Nanobody changes at the surface of an SprT-like protein

The nanobody covers a patch of helices and adjoining loops on an SprT-like domain-containing protein from Acholeplasma laidlawii. Hydrophobic side chains form the middle of this surface, with polar and charged ones around the rim.

Target sequence: MNNEKIIDIGTQIVSKILDFPIPELYIIEQSKLPNKEITGIYSFGENEIIFNEEWVNRSQWIEVIITVFHEMRHAYQGYCIRTKNRESAETIKAWESEINCYIMPSGKNNGIDDKSYLTQEIEIDAIAFAHWIVKKEFDLKTVIPDLIKKKVNEKIKTFEIIGITQINL

Starting nanobody: QVQLVESGGGLVQSGDSLRLSCTASGRIDLFSLLGWYRQAPGKRRELVADIFGRTSTNYADSVKGRFTISRDNTKDTVYLQMNSLKPEDTAVYYCNAFNFDTDQNYWGKGTQVTVSS

Here is the predicted structure of the unmutated complex.
């Protein structure tokens, strides 16, 4: 699998669409990760994205690029917080507040921890963004957990409106 | 097995336009990454432009603003519109399709573009 090429393509797509710089990218052996169930993760503090090497190598390209879109949306959220730009002050404040109390995904299949992770607005935003791009580019649907489906669908509609009005289509 | 056939090359003068076409013998919508490469005499094959999915395009710096890649899935065809051609654009132009599911590259046989001063 040439999934490192997919990571490069996906990061460039989002950077171009949202007009912000690509963060540092690392592909790290699973044994060196704090949680071996991590697929990809953006660090708001370090402004970097880390991918699990074993997961990258074994996954289908579409799974990899969906994760890239998701994590790059988080990188954009971080960019907006640092620059106080591109989004409303209200949105930036809400994102920043949530990041300060961020709930990480469970490394164990604890439904309560996953529920707390999934219902965070920064996660709903990233899930919706990834779905929007995948639909736009490939006419495919992503899997959206039932728990958050209504909120994600509302957010997708927002991206569809922005996509209609963007000059750089 | 998919075959790619380029057309539209030729001899033109500096400042002219050409449109290259690449038609696939099979469904082009199965390829998420389509592109145009070129190779001038004595040089390595280089990326000119590619398109990922329906709209995500990338261009070599030397052709930005002059060349446009597009795809038409209903005709199983990818295009390269080349405007403001320069002698430095003289090369054999190759169509490429990449299948990420099978990790396979497909190449056309190429079409010659020659730009005289």
């Amino acid at each position: 699998m040439n999934n490192e090429k997919i990571i490069d393509i996906g990061t460039q797509i989002v950077s171009k669409i949202l007009d912000f710089p690509i963060p540092e990218l690392y592909i790290i052996e699973q044994s060196k990760l704090p949680n071996k169930e991590i697929t990809g993760i953006y660090s708001f503090g370090e402004n970097e994205i880390i991918f699990n090497e074993e997961w990258v190598n074994r996954s289908q390209w579409i799974e990899v690029i969906i994760t890239v879109f998701h994590e790059m949306r988080h990188a954009y959220q971080g960019y907006c917080i640092r620059t106080k730009n591109r989004e409303s002050a209200e949105t930036i404040k809400a994102w920043e507040s949530e990041i300060n109390c961020y709930i990480m995904p469970s490394g164990k299949n604890n439904g309560i921890d996953d529920k707390s992770y999934l219902t965070q607005e920064i996660e709903i935003d990233a899930i919706a963004f990834a779905h929007w791009i995948v639909k736009k580019e490939f006419d495919l649907k992503t899997v959206i957990p039932d728990l958050i489906k209504k909120k994600v669908n509302e957010k997708i509609k927002t991206f569809e409106i922005i996509g209609i009005t963007q000059i750089n289509l | 097995q998919v075959q790619l056939v380029e057309s539209g090359g030729g001899l033109v003068q500096s400042g002219d336009s050409l449109r290259l076409s690449c038609t696939a013998s099979g469904r082009i919508d199965l390829f998420s990454l389509l592109g145009w490469y070129r190779q001038a005499p004595g040089k390595r094959r280089e990326l000119v432009a590619d398109i990922f999915g329906r709209t995500s395009t990338n261009y070599a710096d030397s052709v930005k603003g002059r060349f446009t890649i597009s795809r038409d899935n209903t005709k199983d065809t990818v295009y390269l519109q080349m405007n403001s051609l320069k002698p430095e654009d003289t090369a054999v132009y190759y169509c490429n399709a990449f299948n990420f599911d099978t990790d396979q590259n497909y190449w056309g046989k190429g079409t010659q573009v020659t730009v005289s001063s």

All structures and binding outcomes here come from computation, and none is measured. Residues are numbered sequentially along each chain, without an antibody numbering scheme. Every change is in one of the nanobody's binding loops, CDR1 to CDR3. Each mutant is made from and compared with the template, the best design so far, which at first is the starting nanobody.

1. Problem: Asp103 in CDR3 only grazes target Asn2. What happens with isoleucine in place of Asp103? Solution: The change is predicted to be severely damaging, and the mutant has no reliable pose. So slight a contact does not explain the loss, though this edge position may prefer a polar side chain.

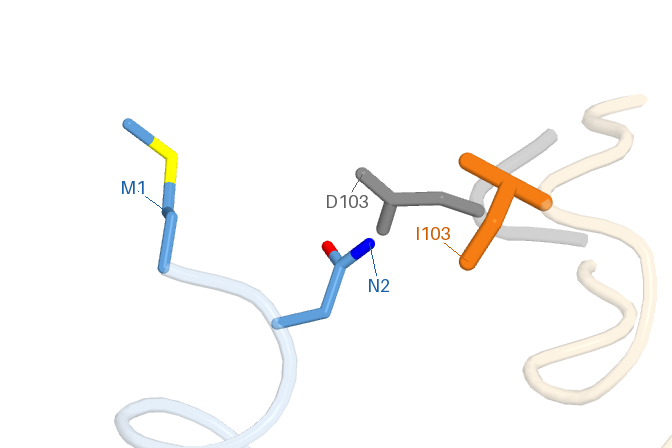
Isoleucine (orange) in place of Asp103 (gray), with target Met1 and Asn2 (blue). Each close-up shows one of several predicted models, with close polar atoms joined by dashes; the discussion ignores those that don't recur across predictions.

2. Problem: Phe100 in CDR3 rests against target Lys5, Ile6, Ile9 and Trp61. How does histidine in place of Phe100 fare? Solution: It is strongly disfavored by the calculation, which cannot place the nanobody with confidence. Histidine keeps a ring but is smaller and more polar, probably a poor match for this greasy patch.

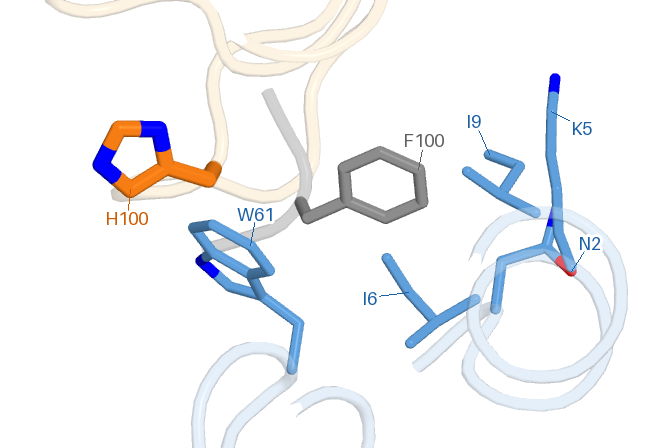
Histidine in place of Phe100, overlaid on the template's pose, with target Lys5, Ile6, Ile9 and Trp61.

3. Problem: Arg54 in CDR2 lies against target Glu137 and Asp139, with backbone hydrogen bonds to the first and a salt bridge to the second. What comes of phenylalanine in place of Arg54? Solution: It is predicted to be tolerated, with no clear gain, so the template stands. The salt bridge goes, but the backbone bonds persist and the residue touches target Glu137, Phe138 and Asp139. The backbone may matter more here than the charge.

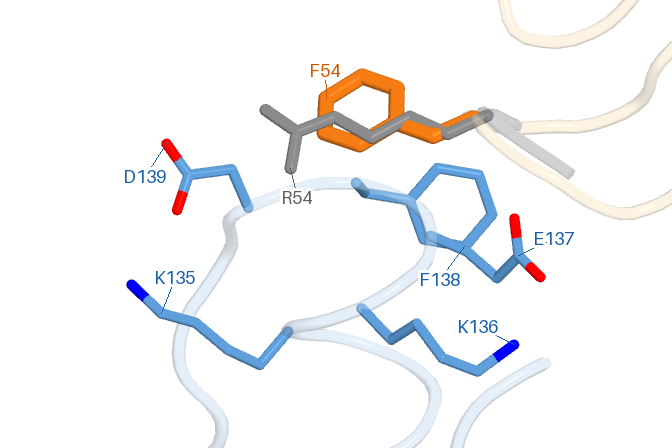
Phenylalanine in place of Arg54, with target Lys135 through Asp139.

4. Problem: Asp101 in CDR3 hydrogen-bonds to target Trp61. What does serine in place of Asp101 do? Solution: The mutant performs about like the template in silico and is not carried forward. Serine also bonds to the tryptophan, suggesting that an uncharged oxygen is enough.

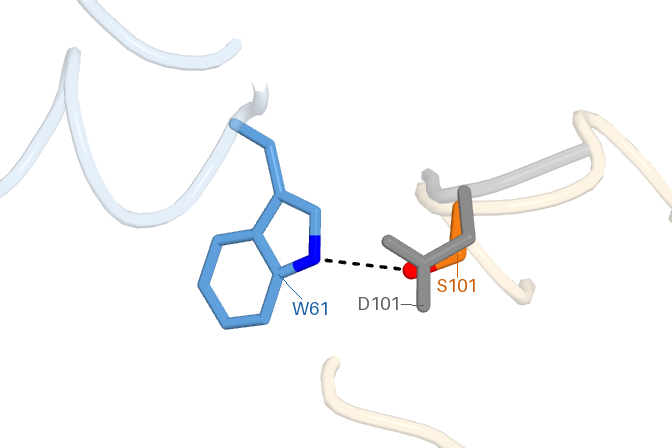
Serine in place of Asp101, with target Trp61.

5. Problem: Phe52 in CDR2 nestles among target Ile6, Ile9, Ile13, Trp61, Ile65 and Phe138. What follows from leucine in place of Phe52? Solution: This is computed to be highly unfavorable, and no dependable binding arrangement emerges. Leucine is also hydrophobic, but it likely lacks the reach and flat face needed to fill this hollow.

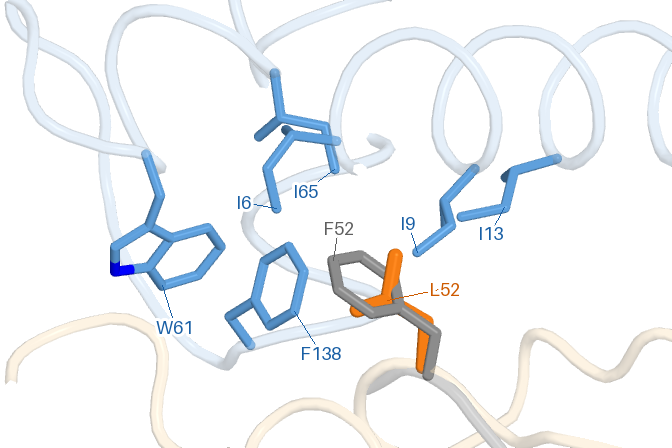
Leucine in place of Phe52, with target Ile6, Ile9, Ile13, Trp61, Ile65 and Phe138.

6. Problem: Gly53 in CDR2 lightly brushes target Glu137 and Phe138. What is the effect of aspartate in place of Gly53? Solution: It is expected to hurt badly, and the nanobody's position becomes uncertain. Aspartate may crowd the site, repel the target's glutamate or strain a turn that suits glycine.

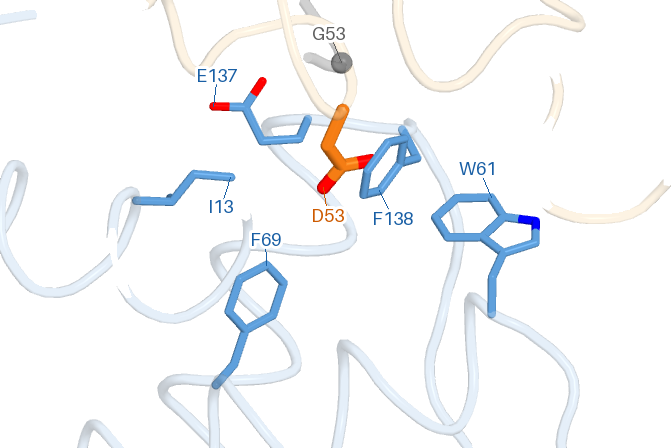
Aspartate in place of Gly53, overlaid on the template's pose, with target Ile13, Trp61, Phe69, Glu137 and Phe138.

7. Problem: Leu33 in CDR1 makes faint contact with target Lys5 and Ile9. How does arginine in place of Leu33 compare? Solution: The mutant underperforms by a wide margin in silico, without a convincing pose. A long, positive side chain probably sits poorly beside a lysine and a hydrophobic surface.

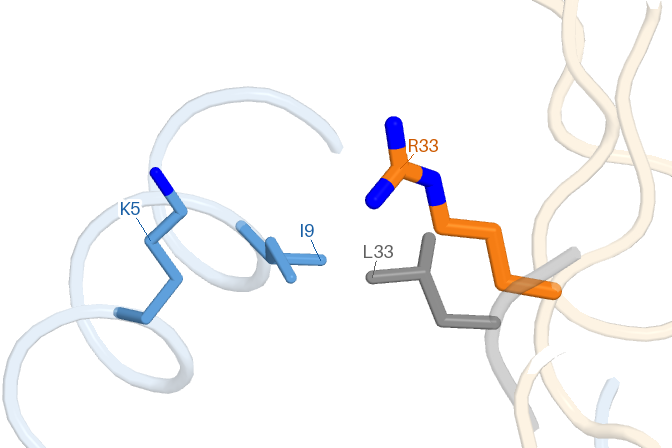
Arginine in place of Leu33, with target Lys5 and Ile9.

8. Problem: What about methionine in place of Phe100, the CDR3 residue covering target Lys5, Ile6, Ile9 and Trp61? Solution: The calculation finds little difference, and phenylalanine stays. Methionine leans on target Met1 and Trp61. Elsewhere, binder Ser32 and Leu33 gain contacts, binder Phe52 and Thr55 lose some, and binder Asp29 nears the like-charged target Asp139. Taken with the histidine mutant, this suggests that position 100 needs hydrophobic character more than a ring.

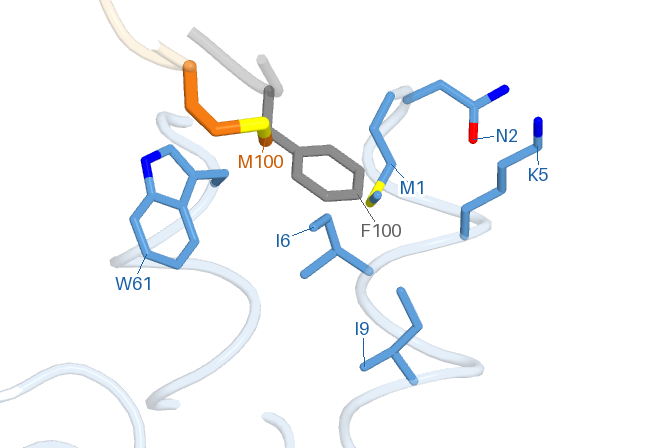
Methionine in place of Phe100, with target Met1, Lys5, Ile6, Ile9 and Trp61.

9. Problem: Ser56 in CDR2 touches target Ile13 and hydrogen-bonds to target Glu137. What results from isoleucine in place of Ser56? Solution: The change is computed to be favorable, and this mutant becomes the template. Isoleucine gives up the hydrogen bond but contacts both residues, along with Ile167 and Leu169 in the target's C-terminal tail. Binder Thr55 gains packing against target Glu137 and Thr165 and a backbone bond to target Ile167. A few contacts lapse, including binder Thr57's bond to target Lys16. The likely benefit is a hydrophobic bridge between helix and tail.

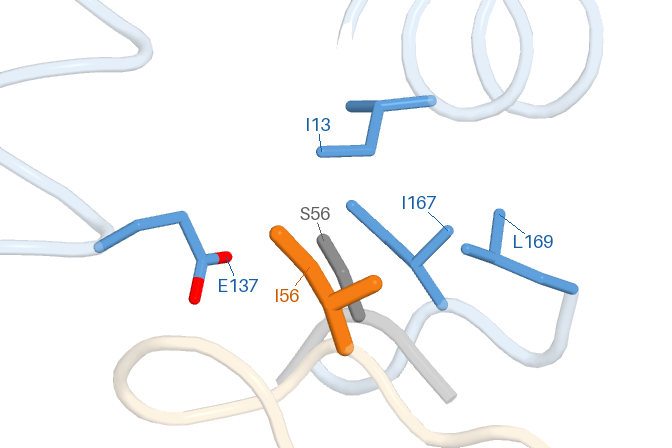
Isoleucine in place of Ser56, with target Ile13, Glu137, Ile167 and Leu169.

10. Problem: Thr57 in CDR2 now pairs backbone to backbone with target Ile167 and Leu169. What does tryptophan in place of Thr57 bring? Solution: It is disfavored by the calculation and set aside. The pairing survives and tryptophan meets target Gln166, while binder Thr55 loses its packing against target Glu137. The bulk may disturb the neighboring fit.

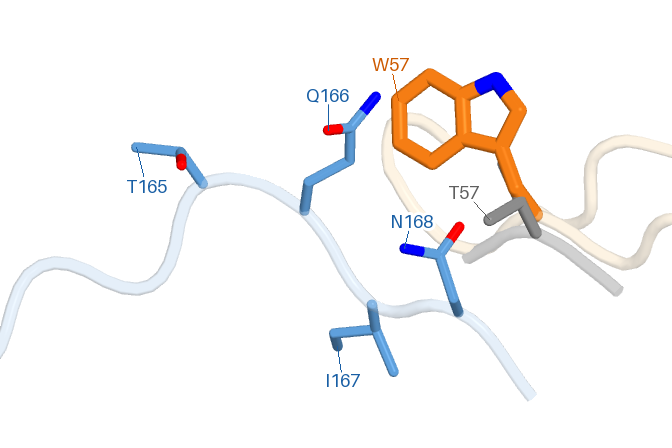
Tryptophan in place of Thr57, with target Thr165 through Asn168.

11. Problem: Asn105 in CDR3 has no lasting contact with the target. What happens with aspartate in place of Asn105? Solution: The change is predicted to be roughly neutral and is not kept. Aspartate likewise finds no partner, which may be why its charge matters little, although binder Thr55 again loses packing against target Glu137.

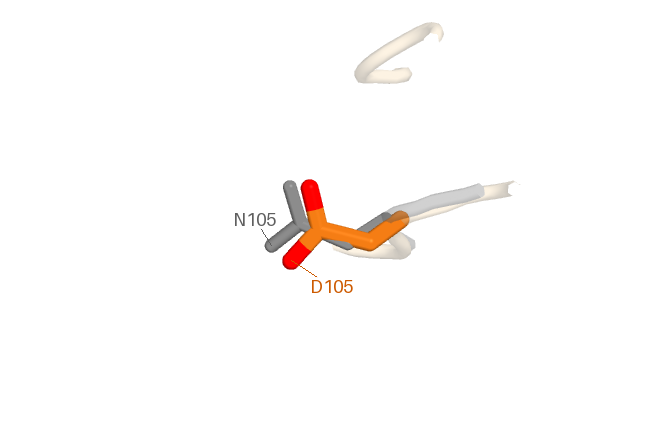
Aspartate in place of Asn105, with no target residue near enough to draw.

12. Problem: Asp29 in CDR1 also lacks a steady target contact. How does asparagine in place of Asp29 fare? Solution: It is predicted to be advantageous and joins the template. Asparagine makes no stable contact itself, but binder Leu30 now meets target Phe138 and Asp139, and binder Phe31 meets target Trp61. Binder Ser32 leaves that tryptophan, and binder Phe52 loses target Ile13 and Ile65. Removing a negative charge may let CDR1 settle closer to the acidic rim.

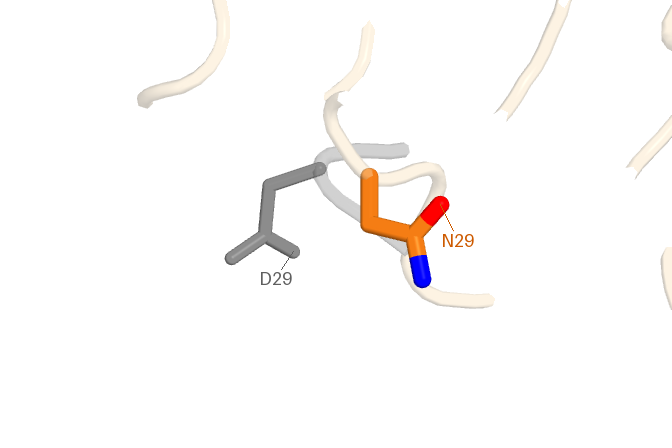
Asparagine in place of Asp29, with no target residue within drawing range.

13. Problem: Thr55 in CDR2 hydrogen-bonds to target Glu137, touches target Thr165 and Gln166, and pairs with the backbone of target Ile167. What comes of tyrosine in place of Thr55? Solution: The calculation strongly disfavors it. Tyrosine lies against target Lys136 and Glu137 and keeps a backbone bond to the latter. Despite a few gains elsewhere, binder Ile56 loses target Ile167 and Leu169, and binder Thr57 loses its bond to target Ile167. The large ring probably displaces the tail.

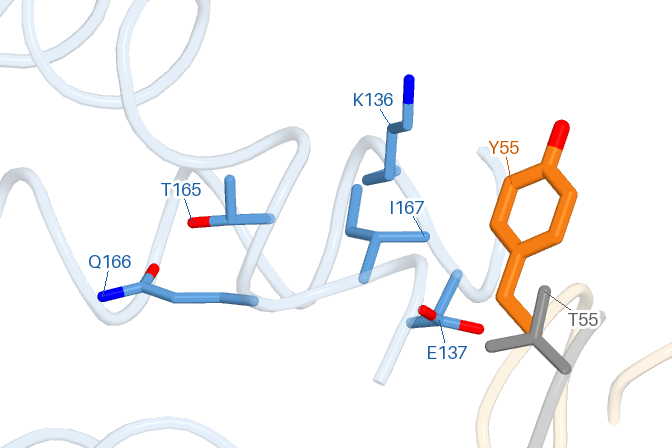
Tyrosine in place of Thr55, with target Lys136, Glu137 and Thr165 through Ile167.

14. Problem: Phe31 in CDR1 presses against target Trp61, Phe138 and Leu140. What is the effect of glycine in place of Phe31? Solution: The mutant outperforms the template in silico and replaces it. Glycine only skims target Trp61, so the contacts do not account for the gain. Perhaps the loop sits more comfortably with less bulk or a more flexible backbone.

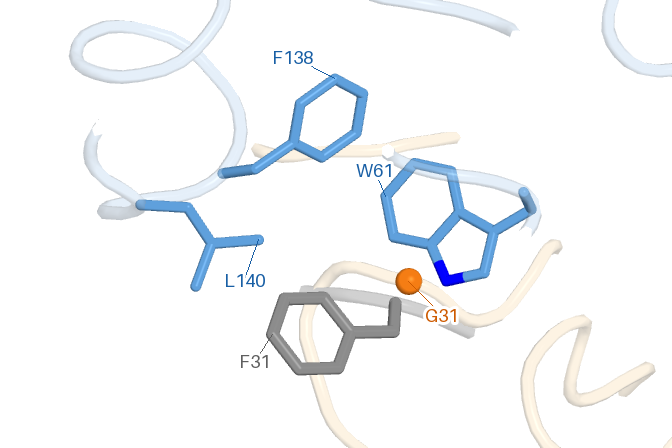
Glycine in place of Phe31, with target Trp61, Phe138 and Leu140.

15. Problem: Asp103 in CDR3 now lies just within reach of target Met1 and Asn2. What does tyrosine in place of Asp103 do? Solution: It is expected to hurt, so aspartate remains. Tyrosine does rest against target Asn2, but as with isoleucine, losing a small, charged residue may unsettle the loop.

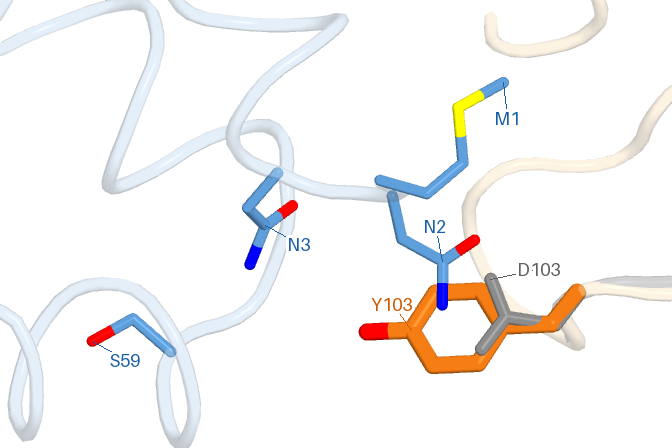
Tyrosine in place of Asp103, with target Met1, Asn2, Asn3 and Ser59.

16. Problem: What follows from tyrosine in place of Thr57, the CDR2 residue whose backbone bonds to target Ile167 and Leu169? Solution: The mutant underperforms in silico and is dropped. The pose shifts, and tyrosine lies along target Asp8, Ile9 and Gln12, hydrogen-bonding to that aspartate and, through its backbone, to target Lys16. Binder Arg54 loses its backbone pairing with target Glu137, and binder Thr55 leaves target Thr165. As with tryptophan, a large ring seems ill suited beside the tail.

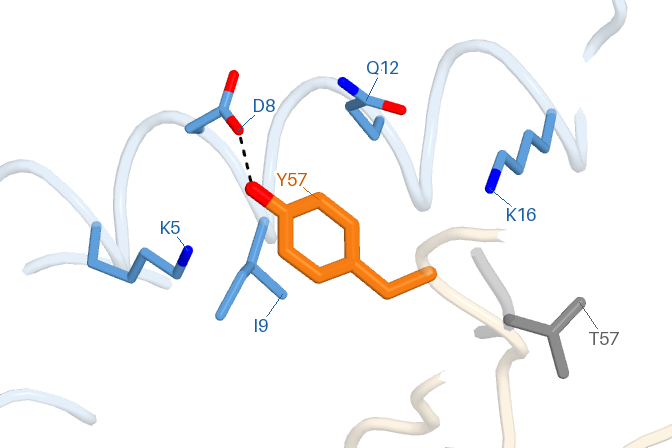
Tyrosine in place of Thr57, with the template overlaid on the new pose, and target Asp8, Ile9, Gln12 and Lys16.

17. Problem: With that same CDR2 backbone pairing to target Ile167 and Leu169 in the template, how does serine in place of Thr57 compare? Solution: It is predicted to be tolerated, about level with threonine, which stays. Serine preserves the pairing and adds a hydrogen bond to target Asn168. A small hydroxyl-bearing side chain appears sufficient.

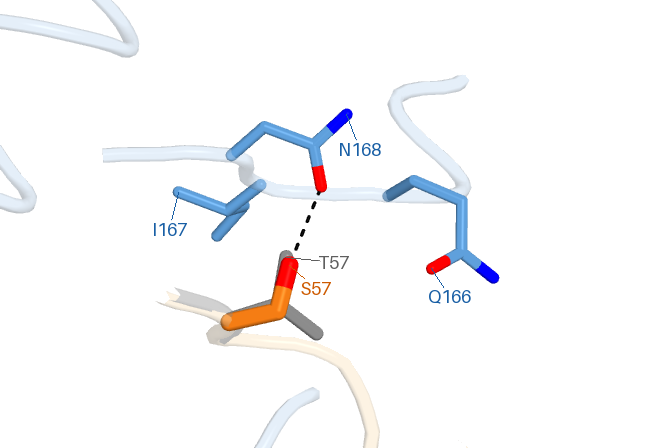
Serine in place of Thr57, with target Gln166, Ile167 and Asn168.

The best design overall is mutant 14, with asparagine in place of Asp29, glycine in place of Phe31 and isoleucine in place of Ser56. It far outperforms the starting nanobody in silico, and its interface is predicted with confidence.

Final nanobody: QVQLVESGGGLVQSGDSLRLSCTASGRINLGSLLGWYRQAPGKRRELVADIFGRTITNYADSVKGRFTISRDNTKDTVYLQMNSLKPEDTAVYYCNAFNFDTDQNYWGKGTQVTVSS

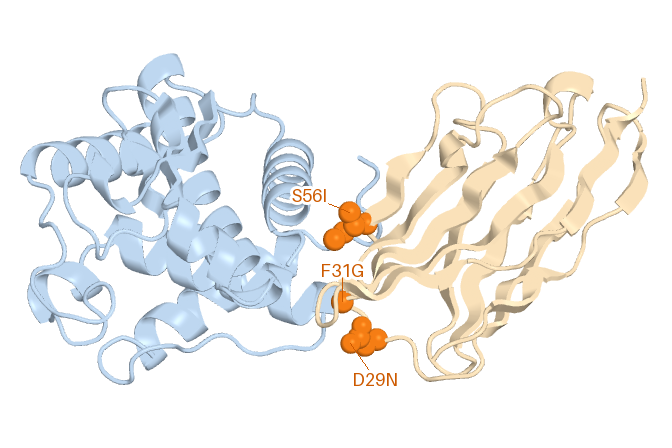
The final complex, with the target pale blue, the nanobody pale orange and side chains that differ from the start as orange spheres.

For this target, the predictions favor a hydrophobic center. Binder Phe52 sits against target Ile6, Ile9, Trp61 and Phe138, supported by phenylalanine or methionine at position 100, while binder Ile56 links target Ile13 to the tail. Around that center, the backbones of binder residues 54, 55 and 57 hold target Glu137, Ile167 and Leu169. Position 54 accepts arginine or phenylalanine, 55 suits threonine, and 57 suits threonine or serine. Aspartate or serine at 101 supplies a hydrogen bond to target Trp61, and binder Phe98 covers target Asn2. In CDR1, the calculation favors neutral Asn29 and small Gly31 on either side of Leu30, which meets target Phe138 and Asp139.

The predictions argue against large rings at binder positions 55 and 57, leucine at 52, histidine at 100, aspartate at 53, arginine at 33, and isoleucine or tyrosine at 103. Those last three positions hardly contact the target, so a light touch does not mean that a residue is free to change.